# Substitutions in a minibinder against a bacterial DUF1330 protein

The target is a bacterial DUF1330 domain-containing protein.

Target sequence: MTAHVSVQIRIKDRAKLKEYASQAPATVAAHGGRFIVRGNVTEVLSGNADLDVVAMIEFPDAETARRWYNSAEYQALIPIREQGADMVFALVEMP

Starting binder sequence: MTYEEKFDRIAEKYLPPRSPLSELAEKNLYYAMGGDDDISDEDLEEAIREFLKTYRRIMARKAAQ

The two are predicted to dock like this:
């Protein structure tokens, strides 16, 4: 059953975020994942959220998504990721 | 010039056109870079090089296991 990782992004430092974004896609691809949606938030219609970007990554299954997130190559990018943005990752499975 | 056309022109230095790896890089970089048709040639070329370096390193490690 395919799984998705939603990513909510608040940008702190565009240069650091760009450095992260230049490296992260290869880690996703190497684990069989792919970005399927990315959009700039233009308006929060309800709720208290400070968001700039929303993205969605599709993986073959939830185990694969967890393995990608916890992989040494992805984890190594987290320090630069945190300098560039605050991100919330949620693993989503469809029934 | 569309992102796809720019990608193809720049990536042919590194990959056969429309190869599986070329298409994989194109799709993942498009969404990660924000789908920006105005991305400079230099920025896109750097992104392609980093993608291939990282992807190949990971795949080689997995093949050795």
């Amino acid at each position: 059953m395919t799984a998705h990782v939603s990513v909510q992004i608040r940008i702190k430092d565009r240069a650091k975020l760009k450095e992260y974004a230049s490296q992260a896609p290869a880690t996703v691809a190497a684990h069989g994942g792919r970005f399927i949606v990315r959009g700039n938030v233009t308006e929060v219609l309800s709720g208290n959220a400070d968001l700039d970007v929303v993205a969605m990554i599709e993986f073959p299954d939830a185990e694969t998504a967890r393995r990608w997130y916890n992989s040494a190559e992805y984890q190594a990018l987290i320090p630069i990721r945190e300098q560039g943005a605050d991100m919330v990752f949620a693993l989503v499975e469809m029934p | 010039m569309t992102y796809e056309e720019k990608f193809d022109r720049i990536a042919e230095k590194y990959l056969p056109p429309r190869s599986p790896l070329s298409e994989l890089a194109e799709k993942n970089l498009y969404y990660a870079m924000g789908g920006d048709d105005d991305i400079s040639d230099e920025d896109l070329e750097e992104a392609i090089r980093e993608f291939l370096k990282t992807y190949r390193r990971i795949m080689a490690r997995k093949a050795a296991q």

Every structure and binding outcome described here comes from computation, not experiment.

1. For A32G, in binder helix 2, the prediction is a neutral change. A32 rests against target P25, whereas glycine only grazes target A21, P25 and F35. The methyl group appears dispensable, and the starting design remains the current lead.

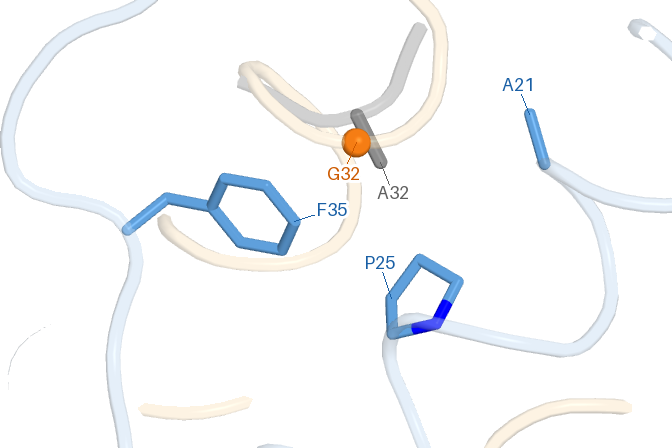
A32G beside target A21, P25 and F35, with the old side chain gray, the new residue orange and target residues blue. Throughout, dashed lines are the polar contacts of just the one model drawn; the discussion ignores those that don't recur across predictions.

2. G34D with Y55K is predicted to be detrimental to binding. In the lead, loop residue G34 skims target R38, and Y55 in helix 3 covers target A29 and A30. Lysine may suit these small nonpolar residues poorly, but the candidate cannot be placed reliably, and either substitution could be responsible. Neither is kept.

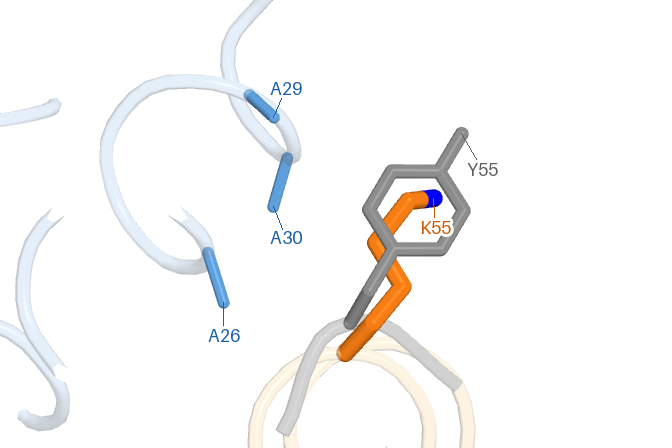
Y55K beside target A26, A29 and A30.

3. Introduced together, K27R and A32G improve the predicted affinity. K27 in helix 2 has no stable partner, whereas arginine lies against target R34, despite their like charges, and hydrogen-bonds to the backbone of target F35. G32 again makes only glancing contact, and binder Y31 loses target V37. Since A32G alone is neutral, the gain probably comes from arginine reaching the target strand. This candidate becomes the current lead.

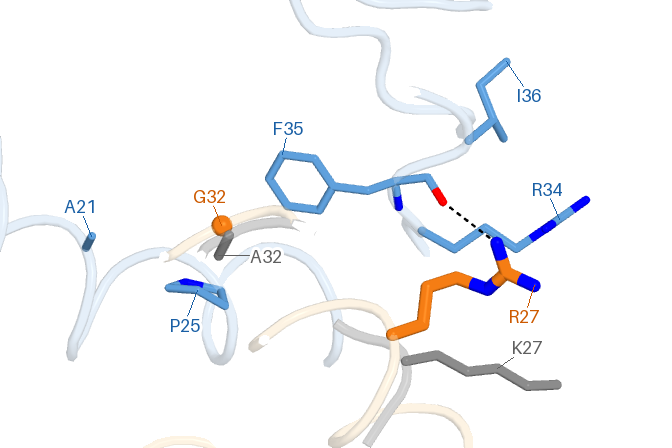
K27R and A32G beside target A21, P25, R34, F35 and I36.

4. The R27G and Y31R candidate is expected to roughly match the lead's affinity. Glycine gives up the contacts of R27. Arginine at binder position 31 retains target F35 and adds I36, but loses the packing and backbone hydrogen bond with target R38. Removing a positive charge beside target R34 may offset these losses. The lead is unchanged.

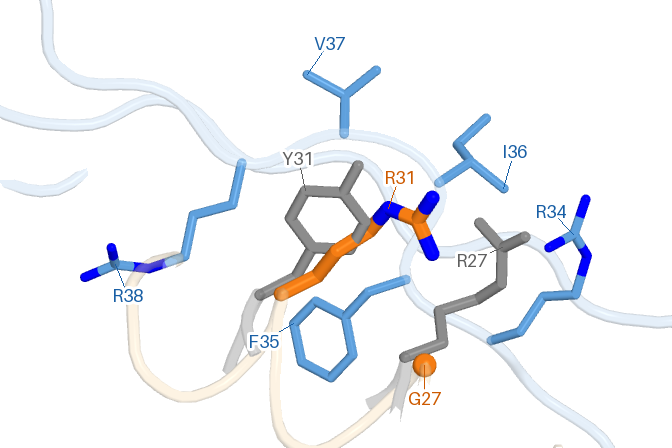
R27G and Y31R along target residues R34 to R38.

5. For L24D, the computed result is neutral. L24 in helix 2 sits against target A29, while aspartate finds no lasting contact. Binder N28 gains packing against target P25, which may compensate. The substitution is not carried forward from this candidate.

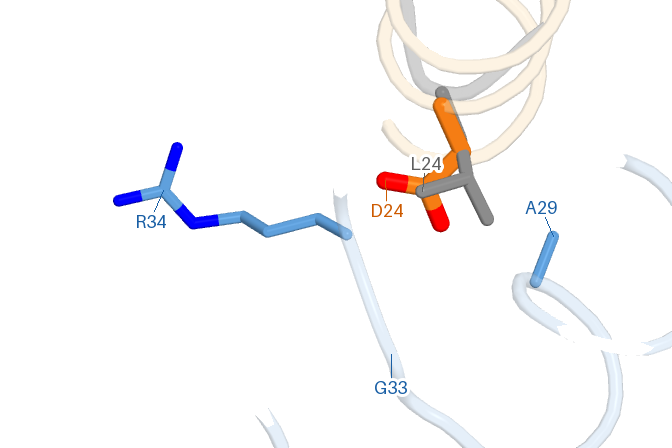
L24D near target A29, G33 and R34.

6. For modelled binding, L24N with G35E is neutral. Asparagine only brushes target A29, and binder loop position 35 has no steady partner before or after. The leucine's packing again seems unnecessary, and the lead stands.

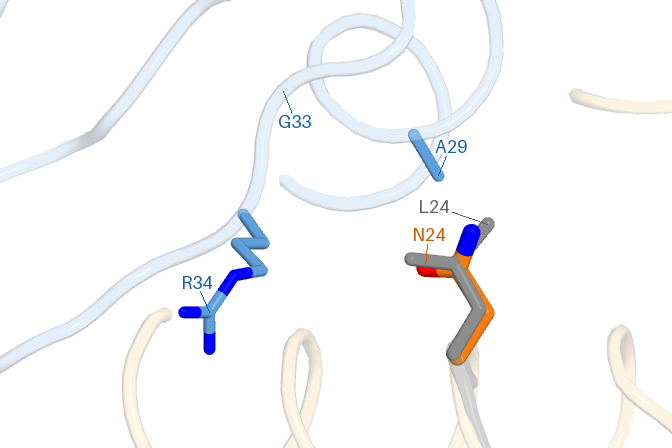
L24N near target A29, G33 and R34.

7. Introduced into helix 3, T54I gives a higher predicted affinity. Threonine contacts target A26, and isoleucine keeps that contact while reaching target Q23. Both are β-branched, but isoleucine replaces the hydroxyl with a larger nonpolar group that probably covers the target helix better. T54I joins the current lead.

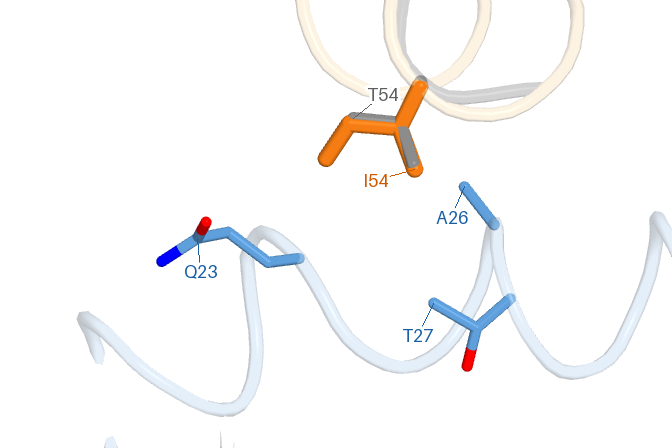
T54I beside target Q23, A26 and T27.

8. The L29Y and M59Q candidate is predicted to lose affinity. Binder position 29 meets target P25 only lightly with either side chain, while glutamine loosens methionine's contact with target A30. Binder M33 gains packing against target S22. Poorer nonpolar cover of target A30 is a plausible cause, although the tyrosine may contribute. Both are discarded.

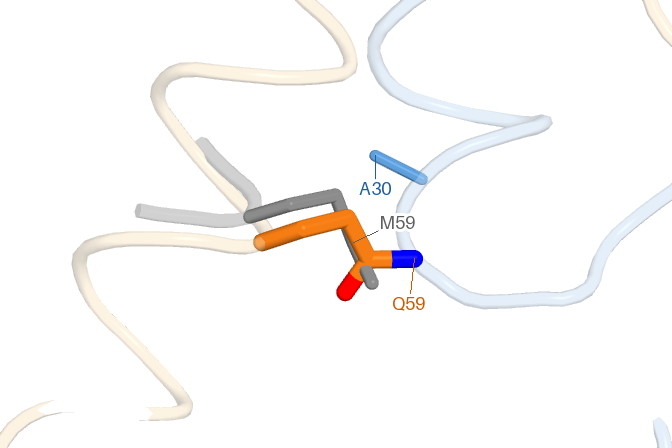
M59Q beside target A30.

9. For N28Q with L29D, the prediction is a large setback. In the lead, N28 lies against target F35 and hydrogen-bonds to the backbone of target G33 and F35, while L29 grazes target P25. The candidate has no dependable bound arrangement and is dropped. Glutamine may be too long for those bonds, or aspartate may be unfavorable beside the nonpolar proline.

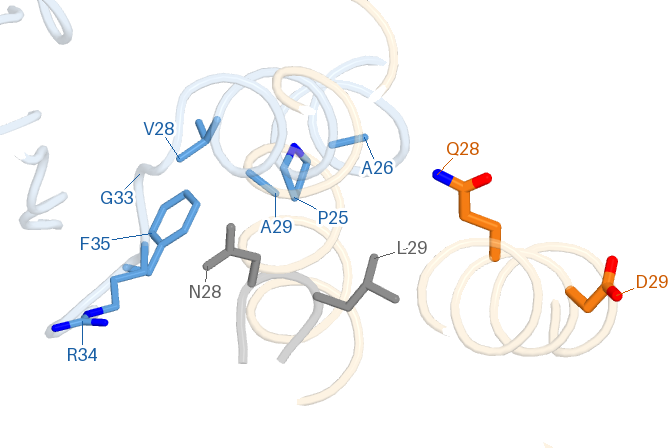
N28Q and L29D, laid onto the lead's pose, near target P25, A29, G33 and F35.

10. F51L with R61D is detrimental to computed binding. F51 spans target P25, A26 and A29, but leucine misses P25. Aspartate removes the packing and salt bridge between binder R61 and target E73. Elsewhere, binder I54 and Y55 lose packing as L24 and R27 gain contacts, suggesting that helix 3 loosens. The two effects cannot be separated, and the lead is retained.

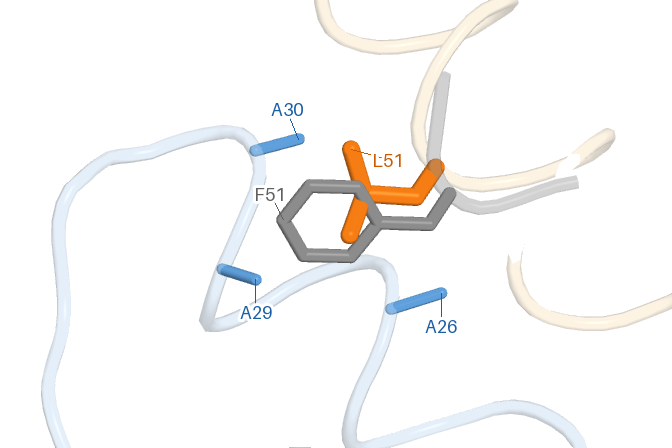
F51L near target A26, A29 and A30, with the old binder laid onto the new pose.

11. Introduced into helix 2, M33L lowers the predicted affinity. Methionine skims target A21, and leucine skims target A21 and S22. Binder N28 loses its hydrogen bond to target G33, while binder Y31 gains target V37. These small shifts do not clearly explain the result. Methionine stays.

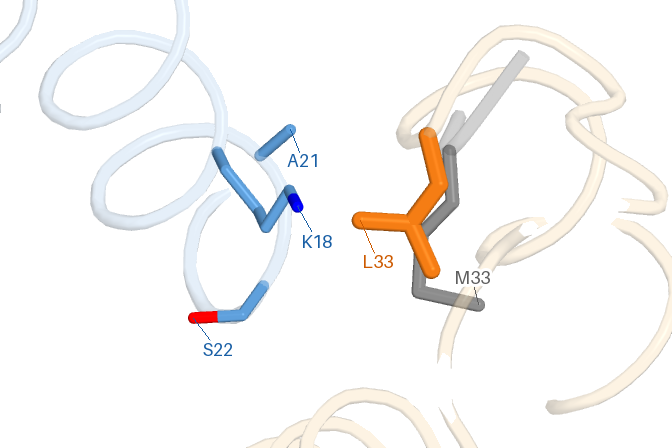
M33L near target K18, A21 and S22.

12. The L24V and N28F candidate is expected to bind far more weakly. Valine retains only light contact around target A29. Phenylalanine settles against target A24, P25 and F35, but its ring cannot form asparagine's hydrogen bonds to the target backbone. Because earlier substitutions at binder position 24 are tolerated, those lost bonds are the likelier cause, though this is not isolated. Neither substitution is kept.

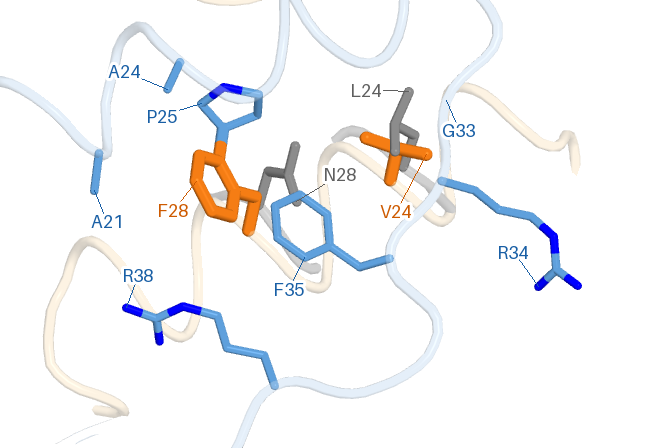
L24V and N28F near target A24, P25, G33 and F35, with the old binder laid onto the new pose.

13. For L24Y with I58V, the modelled outcome is a major setback. Tyrosine preserves the contact with target A29. I58 reaches target T27, A30 and E73, whereas the shorter valine misses T27. A packing gap or the tyrosine's bulk may be at fault, but the contacts hardly account for so large a drop. The lead stands.

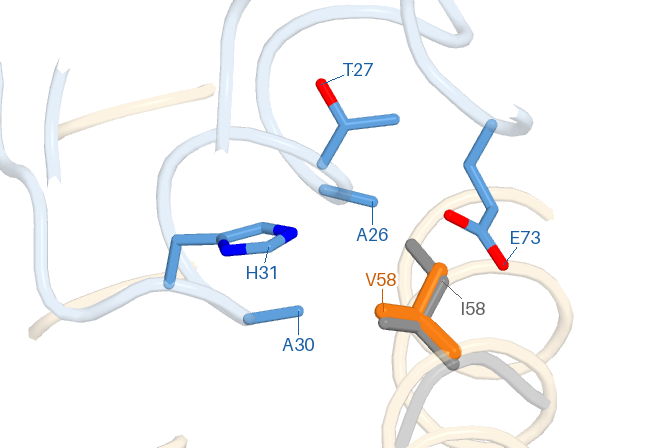
I58V beside target A26, T27, A30, H31 and E73.

14. G32V with I54L is strongly detrimental to predicted binding. Valine presses against target A21, P25 and F35, which glycine only grazes, and leucine keeps isoleucine's partners, target Q23 and A26. Binder Y31 gains target I36 and V37, but binder N28 loses its bond to target G33. Valine may crowd helix 2 out of position, or leucine's shape may fit less well. Both are discarded.

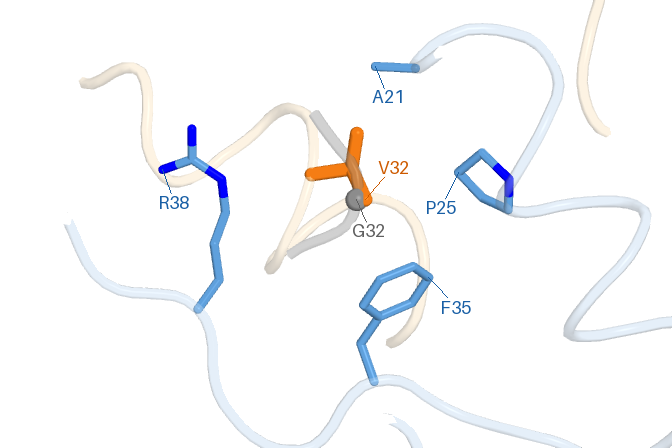
G32V beside target A21, P25, F35 and R38.

15. Introduced together, L24D and E50L raise the predicted affinity. Aspartate again gives up target A29. In helix 3, E50 only brushes target S22 and Q23, whereas leucine packs against both, and binder M33 also settles onto target S22. As L24D alone is neutral in an earlier lead, the added nonpolar packing of L50 probably supplies the gain. This candidate becomes the current lead.

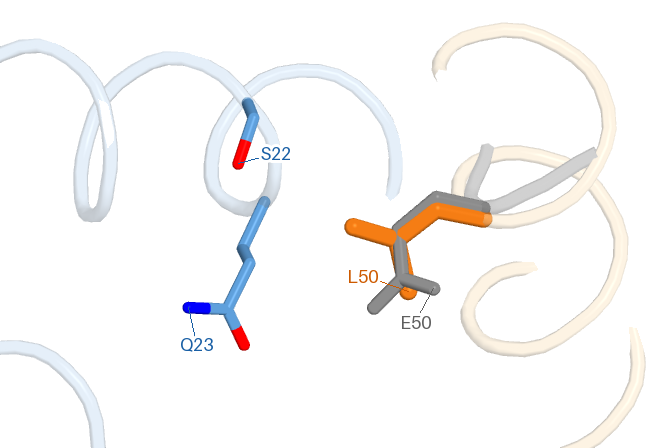
E50L beside target S22 and Q23.

16. The N28D and M33L candidate is computed to lose affinity. Aspartate keeps the packing and hydrogen bond with target F35 and adds target A29, while leucine loosens the contact with target S22. Binder D24 gains a salt bridge to target R34, and binder R27 a hydrogen bond to target I36, but binder L29 and R61 lose packing with target P25 and E73, respectively. M33L is unfavorable alone, so the role of N28D remains uncertain. Neither is kept.

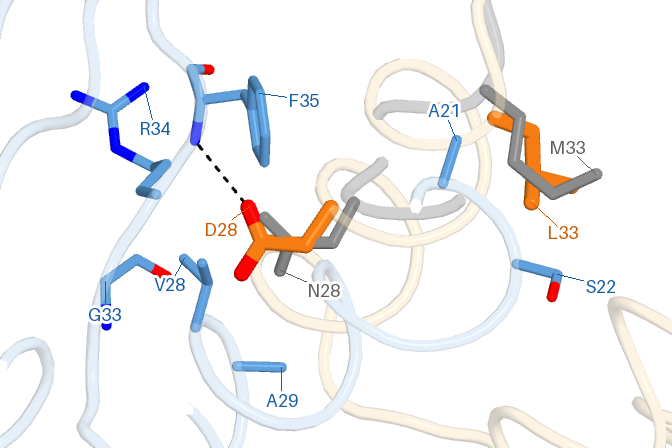
N28D and M33L near target A21, S22, A29, R34 and F35.

The best design is candidate 15, which carries L24D, K27R, A32G, E50L and T54I. It is predicted to bind far better than the starting design, with a confidently modelled interface.

Final binder sequence: MTYEEKFDRIAEKYLPPRSPLSEDAERNLYYGMGGDDDISDEDLEEAIRLFLKIYRRIMARKAAQ

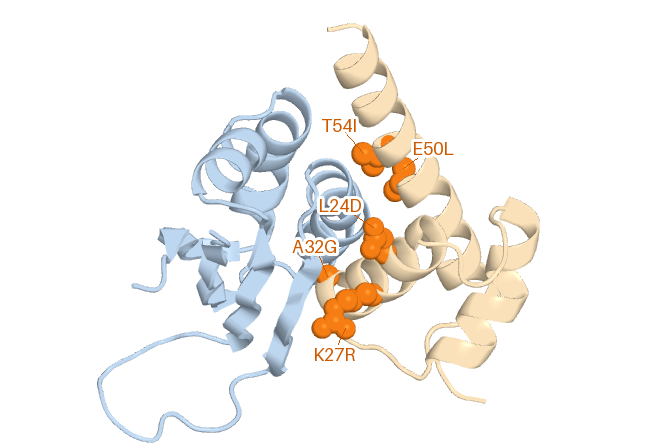
The final complex, with the target pale blue, the binder pale orange and side chains that differ from the start as orange spheres.

The predictions favor a binder that covers the target helix from S22 to A30 with large, mostly nonpolar side chains. Binder helix 3 supplies these through L50, F51, I54, Y55, I58 and M59. At its end, R61 pairs with target E73, and binder K62 hydrogen-bonds to the backbone of target A30. Candidates that shrink these nonpolar side chains or make them more polar fare worse, although each carries a second substitution.

Along the target strand, the predictions favor hydrogen bonding combined with packing from helix 2. Binder R27 and N28 bond to the backbone of target F35, and binder Y31 to that of target R38, though R27 and Y31 can be replaced together at little predicted cost. The binder does best with asparagine at 28, methionine at 33, and glycine or alanine at 32, while position 24 tolerates small polar residues. The computed results argue against leucine at 33 and, less certainly, against replacing N28, adding bulk at 32 or reversing the charge at 61.